User: The target is H/ACA ribonucleoprotein complex subunit 2 from Nosematidae: MEDGKYTPVGQEKNKKILEFITQMSKSKNVRKGVNETTKCINKGTAKLVVIAVDSEPQEITYSLPILCEDKGVPFIHIKSKIALGKSCFVERPVIACCINVLKDKEGLRIEDRIREIIN
The starting design is a 65-residue minibinder: GRARELRRMIAEKEAELRDYLEKGMLSPDGSEADRAEAERVRRELAALPEEYYAFMRELRAFLAQ

Predicted complex (target, then binder):
Amino acid sequence: MEDGKYTPVGQEKNKKILEFITQMSKSKNVRKGVNETTKCINKGTAKLVVIAVDSEPQEITYSLPILCEDKGVPFIHIKSKIALGKSCFVERPVIACCINVLKDKEGLRIEDRIREIIN
Amino acid sequence: GRARELRRMIAEKEAELRDYLEKGMLSPDGSEADRAEAERVRRELAALPEEYYAFMRELRAFLAQ
């Protein structure tokens, strides 16, 4: 696998992303799982895709960056599926999730938040 | 085009691997034949994205001319 394609963000940004996911989970704007994330990307409601690099097998998440690039959805890799699960308020690991927004007005505000966080 | 075909192939292998995971074919307690088959699909799913990225690099370079 080429270097850097699946590299998690640094520790500070990792923390900020997890905090953001926690906030979005409280407002019911998160869909969990590779399958649910893929559906949201294809429907056009996914505003950010978050992928944990420590899935086993790792290859089960390899389609997501490709699909995101095809659909113009920003994506980011983080370190830990266990931490992502906690941010999603489930008692299991979560290897991928997305910020899912169905309303256009709310989506624009969330997209601004996303740009601030991932830059 | 080729990019769409590669994305479709990747999606098919991902679905296949997901099915194998649900069946427990990667379990250390499972049969060697099941693990070998699941490992074959893992290798294909690791290789196909490399083909996709290589193709996209060439396409983008061509279009930038």
How does it sit?

Reply: Every structure and outcome here is a computed prediction, not an experimental measurement. The binder's two helices lie against the target's Pro57 to Asp70 stretch. Leu17, Leu21 and Leu26 gather around the target's Pro57 and Ile60, while Pro49, Tyr52 and Tyr53 surround its Ile66. The binder's Glu14 hydrogen-bonds to Ser63, and its Arg7, Arg42 and Arg57 form salt bridges with Asp70, Glu59 and Glu2, respectively. This design is the initial reference.

User: The binder's Pro49 rests against the target's Tyr62 and Ile66. What does Pro49Leu do?

Reply: The modelled interface deteriorates sharply, and the mutant has no reliable placement. Leucine may reach too far for this space.

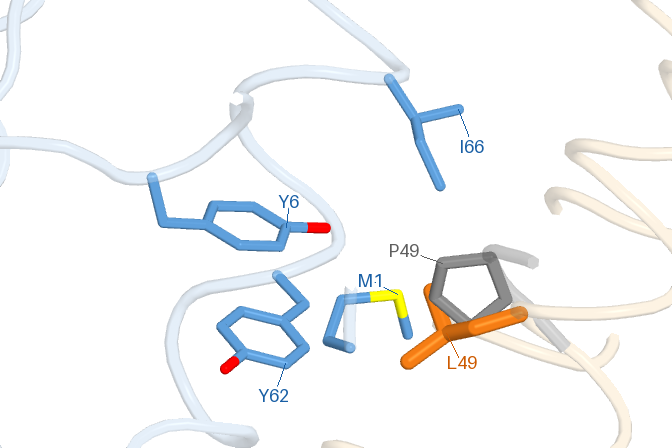
Pro49Leu near the target's Tyr62 and Ile66, with the old side chain gray, the new one orange and target residues blue. Dashes in these pictures mark polar contacts in a single prediction; the text goes by what most predictions agree on, which may be fewer bonds.

User: And Tyr52Leu, where the tyrosine leans on the target's Ile66?

Reply: A large predicted loss, with no dependable binding arrangement. A smaller aliphatic side chain probably cannot cover Ile66 as the broad ring does.

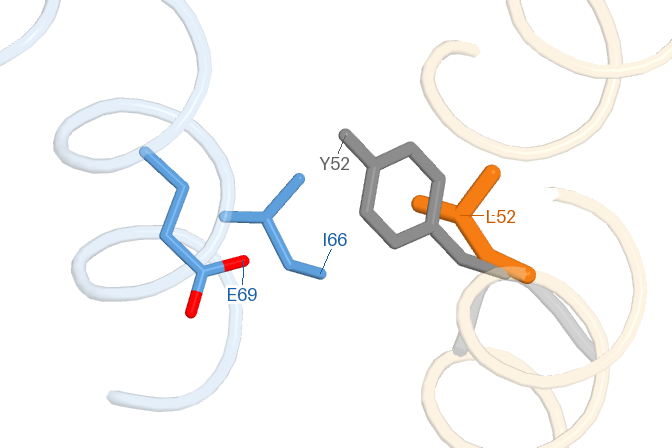
Tyr52Leu beside the target's Ile66 and Glu69.

User: What about Arg7Glu, Ala46Leu and Tyr53Phe together? On the target, Arg7 meets Ile66 and Asp70, Ala46 grazes Glu59 and Tyr62, and Tyr53 contacts Lys5 and Ile66.

Reply: This mutant suffers a heavy predicted loss, and its position is uncertain. Glutamate would face Asp70 with a like charge, but the other swaps could also contribute.

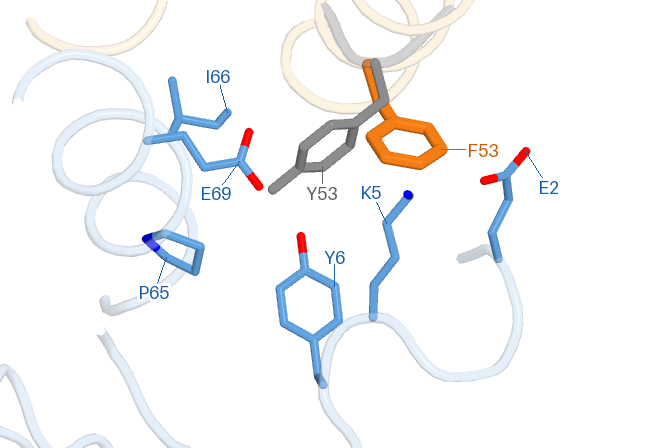
Tyr53Phe, overlaid on the reference's pose, near the target's Lys5 and Ile66.

User: Suppose we combine Leu21Ala, Arg35Ser and Glu50Arg. Leu21 covers the target's Pro57 and Ile60, Arg35 has no lasting partner, and Glu50 hydrogen-bonds to the backbone of the target's Glu2, despite their like charges.

Reply: The modelled interface deteriorates badly, leaving no trustworthy pose. Alanine would give up hydrophobic cover, though no swap is isolated here.

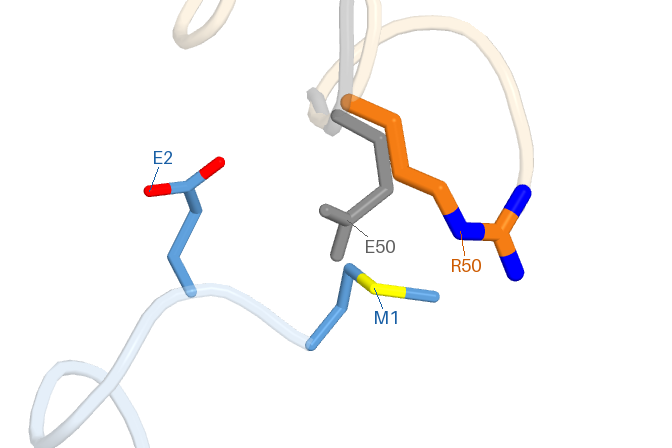
Glu50Arg near the target's Met1 and Glu2.

User: Leu45 lies against the target's Glu59. How does Leu45Met fare?

Reply: The prediction is essentially unchanged, so the reference stays. Methionine keeps Glu59 and reaches Tyr62 and Ser63. Contacts also appear elsewhere, but the binder's Arg57 loses its bridge to Glu2. The flexible chain seems to fit without adding an advantage.

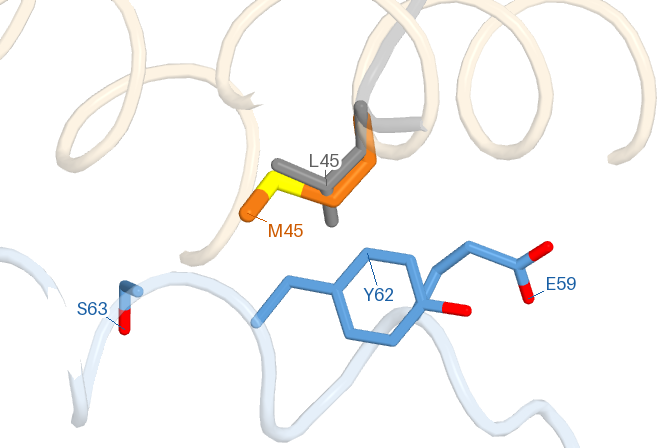
Leu45Met with the target's Glu59, Tyr62 and Ser63.

User: How about Arg7Gln, Glu14Ser and Tyr52Ile? The old residues pair with the target's Asp70, bond to Ser63 and touch Ile66, respectively.

Reply: The predicted loss is large, and no convincing complex emerges. The salt bridge cannot form, serine may fall short of Ser63, and another aliphatic residue replaces the ring at 52. Their shares cannot be separated.

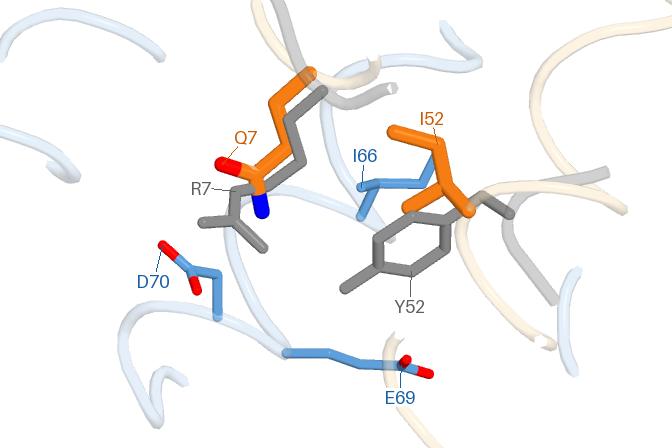
Arg7Gln and Tyr52Ile around the target's Ile66, Glu69 and Asp70.

User: What if Glu14Arg alone replaces that partner of the target's Ser63?

Reply: The modelled interface deteriorates. Arginine touches Val34 and Ile60 and hydrogen-bonds to Asn35 and the Ile60 backbone, but leaves Ser63. These new contacts apparently do not make up for that bond.

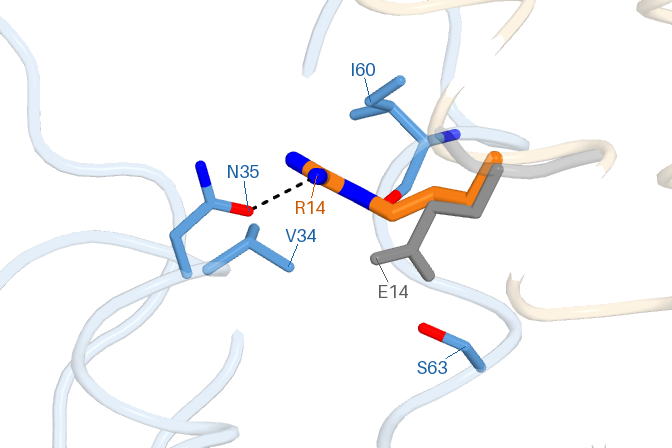
Glu14Arg among the target's Val34, Asn35, Ile60 and Ser63.

User: Consider Tyr20His, Arg42Lys and Glu50Asp. Tyr20 has no stable contact, Arg42 touches the target's Pro57 and bridges to Glu59, and Glu50 bonds to the Glu2 backbone.

Reply: Together they bring a steep predicted loss. His20 stays out of contact, Lys42 touches Pro57 and Glu59 without the salt bridge, and Asp50 only brushes Met1. The missing polar links may outweigh small additions elsewhere, suggesting that reach and geometry matter as well as charge.

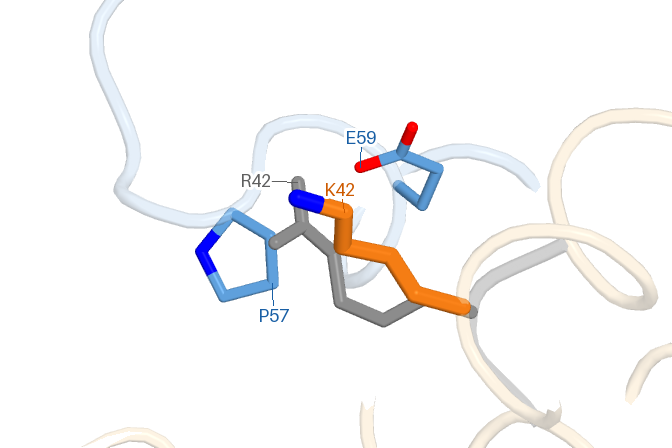
Arg42Lys beside the target's Pro57 and Glu59.

User: Leu26, in the binder's loop, sits against the target's Pro57. What happens with Leu26Lys?

Reply: The modelled interface deteriorates severely, with no settled placement. Proline's nonpolar ring probably suits a hydrophobic neighbour better than a charged one.

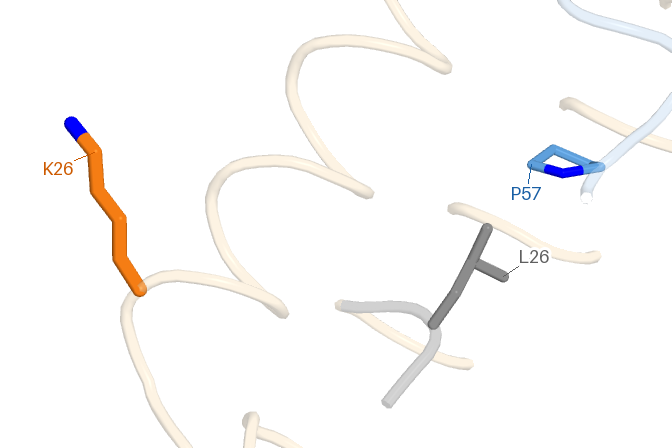
Leu26Lys, overlaid on the reference's pose, beside the target's Pro57.

User: And Leu45Phe, at the leucine touching the target's Glu59?

Reply: That is a large predicted loss, and the binder cannot be placed with confidence. Since methionine is tolerated, the ring's rigid bulk is the likely problem.

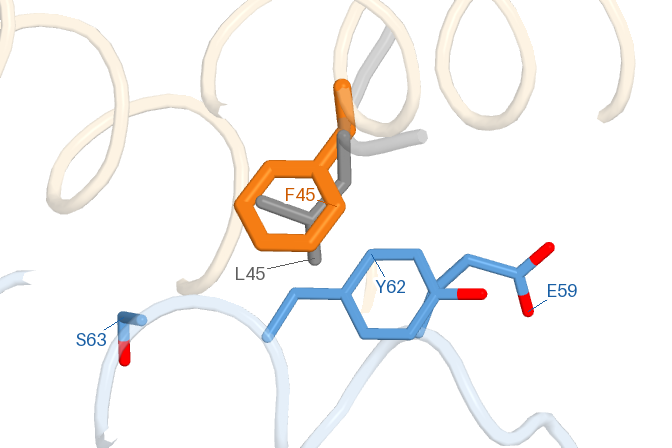
Leu45Phe near the target's Glu59, Tyr62 and Ser63.

User: What does Pro49Val do where proline meets the target's Tyr62 and Ile66?

Reply: The modelled interface improves, and this mutant becomes the reference. Valine keeps the same partners, so contacts alone do not explain the gain. It may fit where the longer leucine does not, while restoring a backbone NH to the helix.

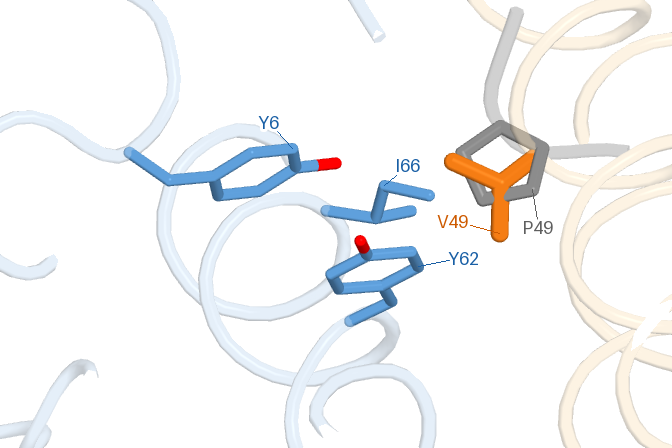
Pro49Val with the target's Tyr6, Tyr62 and Ile66.

User: With Val49 in place, what about Leu26Gln, Glu50Asp and Tyr53Asp? Leu26 contacts the target's Pro57, Glu50 now just skims Met1, and Tyr53 meets Lys5 and Ile66.

Reply: A large predicted loss follows. Gln26 and Asp50 hold no steady contacts, and Asp53 bridges to Lys5 but leaves Ile66. The binder's Leu21 also loses Ile60, which Arg18 now touches. The new bridge probably cannot replace the lost hydrophobic packing.

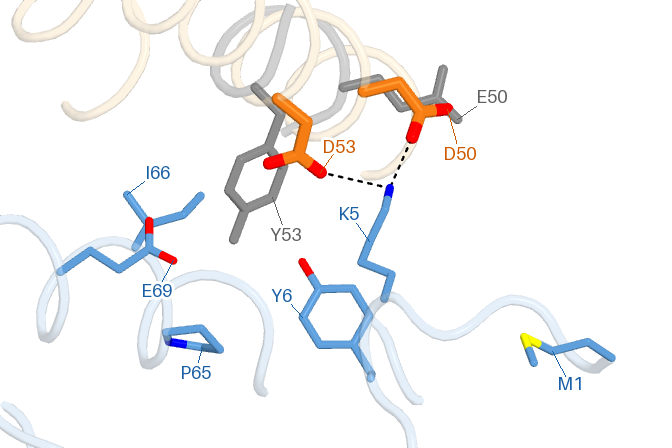
Tyr53Asp and Glu50Asp near the target's Met1, Lys5 and Ile66.

User: Take Glu14Asn, Glu16Gln and Arg18Val. Glu14 bonds to the target's Ser63, Glu16 has no regular partner, and Arg18 touches and hydrogen-bonds to Asn35.

Reply: The combination gives a predicted gain and is carried forward as the reference. Asn14 hydrogen-bonds to Ser63 and to the backbones of Ile60 and Ser63. Val18 nestles against Val34, Asn35 and Ile60, while Gln16 stays uninvolved. The binder's Ile10 adds Ile66, and Leu21 leaves Pro57. An amide that both donates and accepts hydrogen bonds, beside a compact hydrophobe, plausibly suits this patch, but no single swap can take the credit.

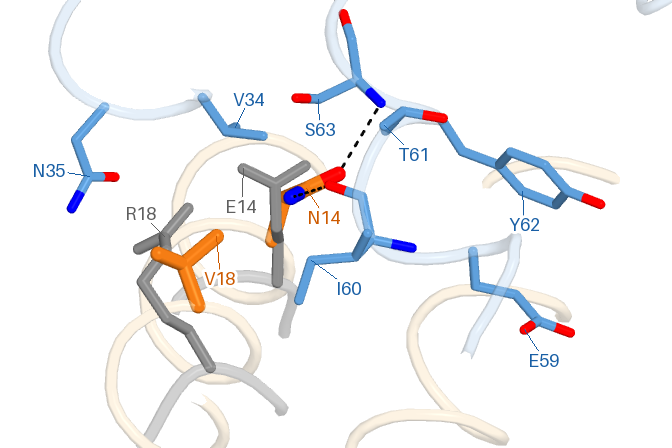
Glu14Asn and Arg18Val near the target's Val34, Asn35, Ile60 and Ser63.

User: Ala11 makes no consistent contact with the target. What comes of Ala11Met?

Reply: The modelled interface holds about level, so the reference keeps alanine. Methionine reaches the target's Thr38, Ser63 and Leu67. There seems to be room, but filling it brings no clear benefit.

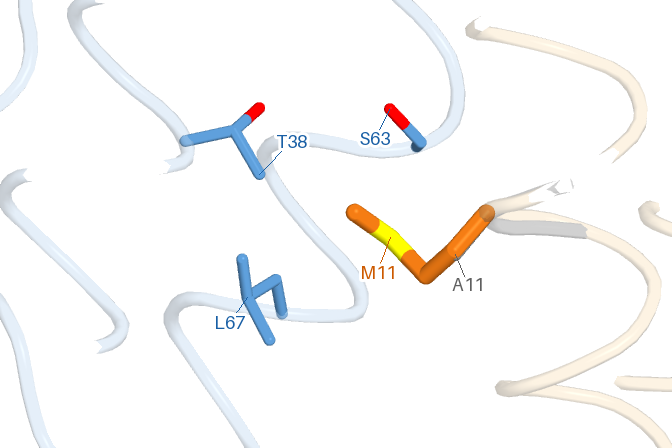
Ala11Met with the target's Thr38, Ser63 and Leu67.

User: And Asn14Phe, at the residue bonding to the target's Ser63 and the Ile60 backbone?

Reply: It produces a predicted loss. The ring touches Val34, Thr38, Ile60, Ser63, Leu64 and Leu67, but cannot make asparagine's hydrogen bonds. The binder's Val18 and Leu21 also lose Ile60, and Ile10 loses Ser63, although Glu22 gains a bond to Asn35. The bulk probably displaces neighbouring contacts.

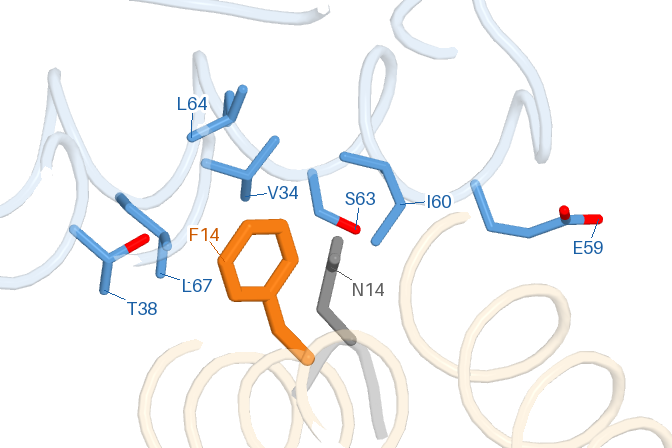
Asn14Phe among the target's Val34, Thr38, Ile60, Ser63, Leu64 and Leu67.

User: What about Asn14Glu, Val18Arg and Leu21Ala? Asn14 bonds to the target's Ile60 and Ser63, Val18 contacts Val34, Asn35 and Ile60, and Leu21 rests on Ile60.

Reply: The modelled interface deteriorates greatly. Glu14 still bonds to Ser63 but not to the Ile60 backbone. Arg18 touches Val34 and bonds to Asn35, Ala21 merely grazes Pro57, and Ile10 loses Ile66. Thinner cover of Ile60 may be responsible, though the swaps act together.

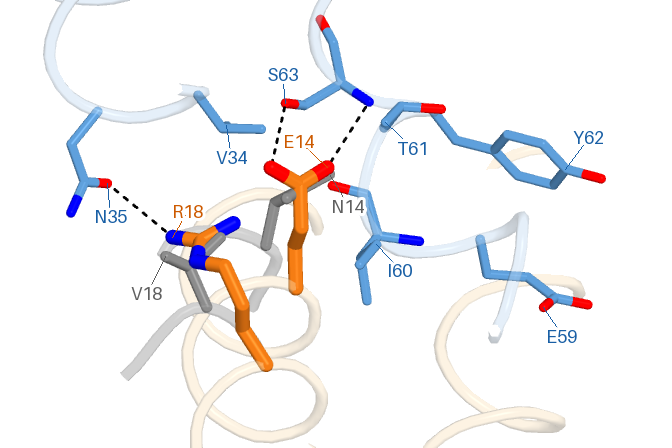
Asn14Glu and Val18Arg near the target's Val34, Asn35, Ile60 and Ser63.

User: Which design comes out best, and what does this target want?

Reply: The best carries Pro49Val, Glu14Asn, Glu16Gln and Arg18Val, with a confidently modelled interface that improves on the start: GRARELRRMIAEKNAQLVDYLEKGMLSPDGSEADRAEAERVRRELAALVEEYYAFMRELRAFLAQ

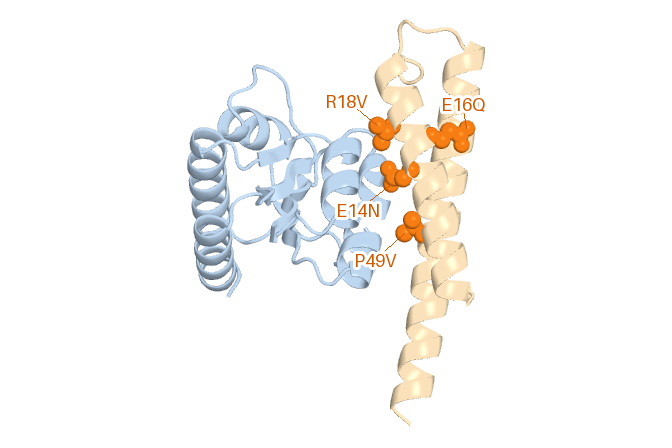
The final complex, with the target pale blue, the binder pale orange and side chains that differ from the start as orange spheres.

The predictions favor nonpolar cover at both ends of the site. Around the target's Pro57 and Ile60, that means the binder's Leu17, Val18, Leu21 and Leu26. Around Tyr62 and Ile66, it means a compact valine at 49 and an aromatic ring at 52, supported by Ile10 and Tyr53. In between, they favor a hydrogen-bonding side chain such as Asn14 facing Ser63, and leucine or methionine at 45. Arg7 and Arg42 complement the target's Asp70 and Glu59, although the evidence for them, as for positions 18, 21 and 53, comes from combined swaps.

The predictions argue against arginine or phenylalanine at 14, lysine at 26, phenylalanine at 45, and leucine at 49 or 52. They favor side chains that match the local shape and polarity over those that simply touch more of the target.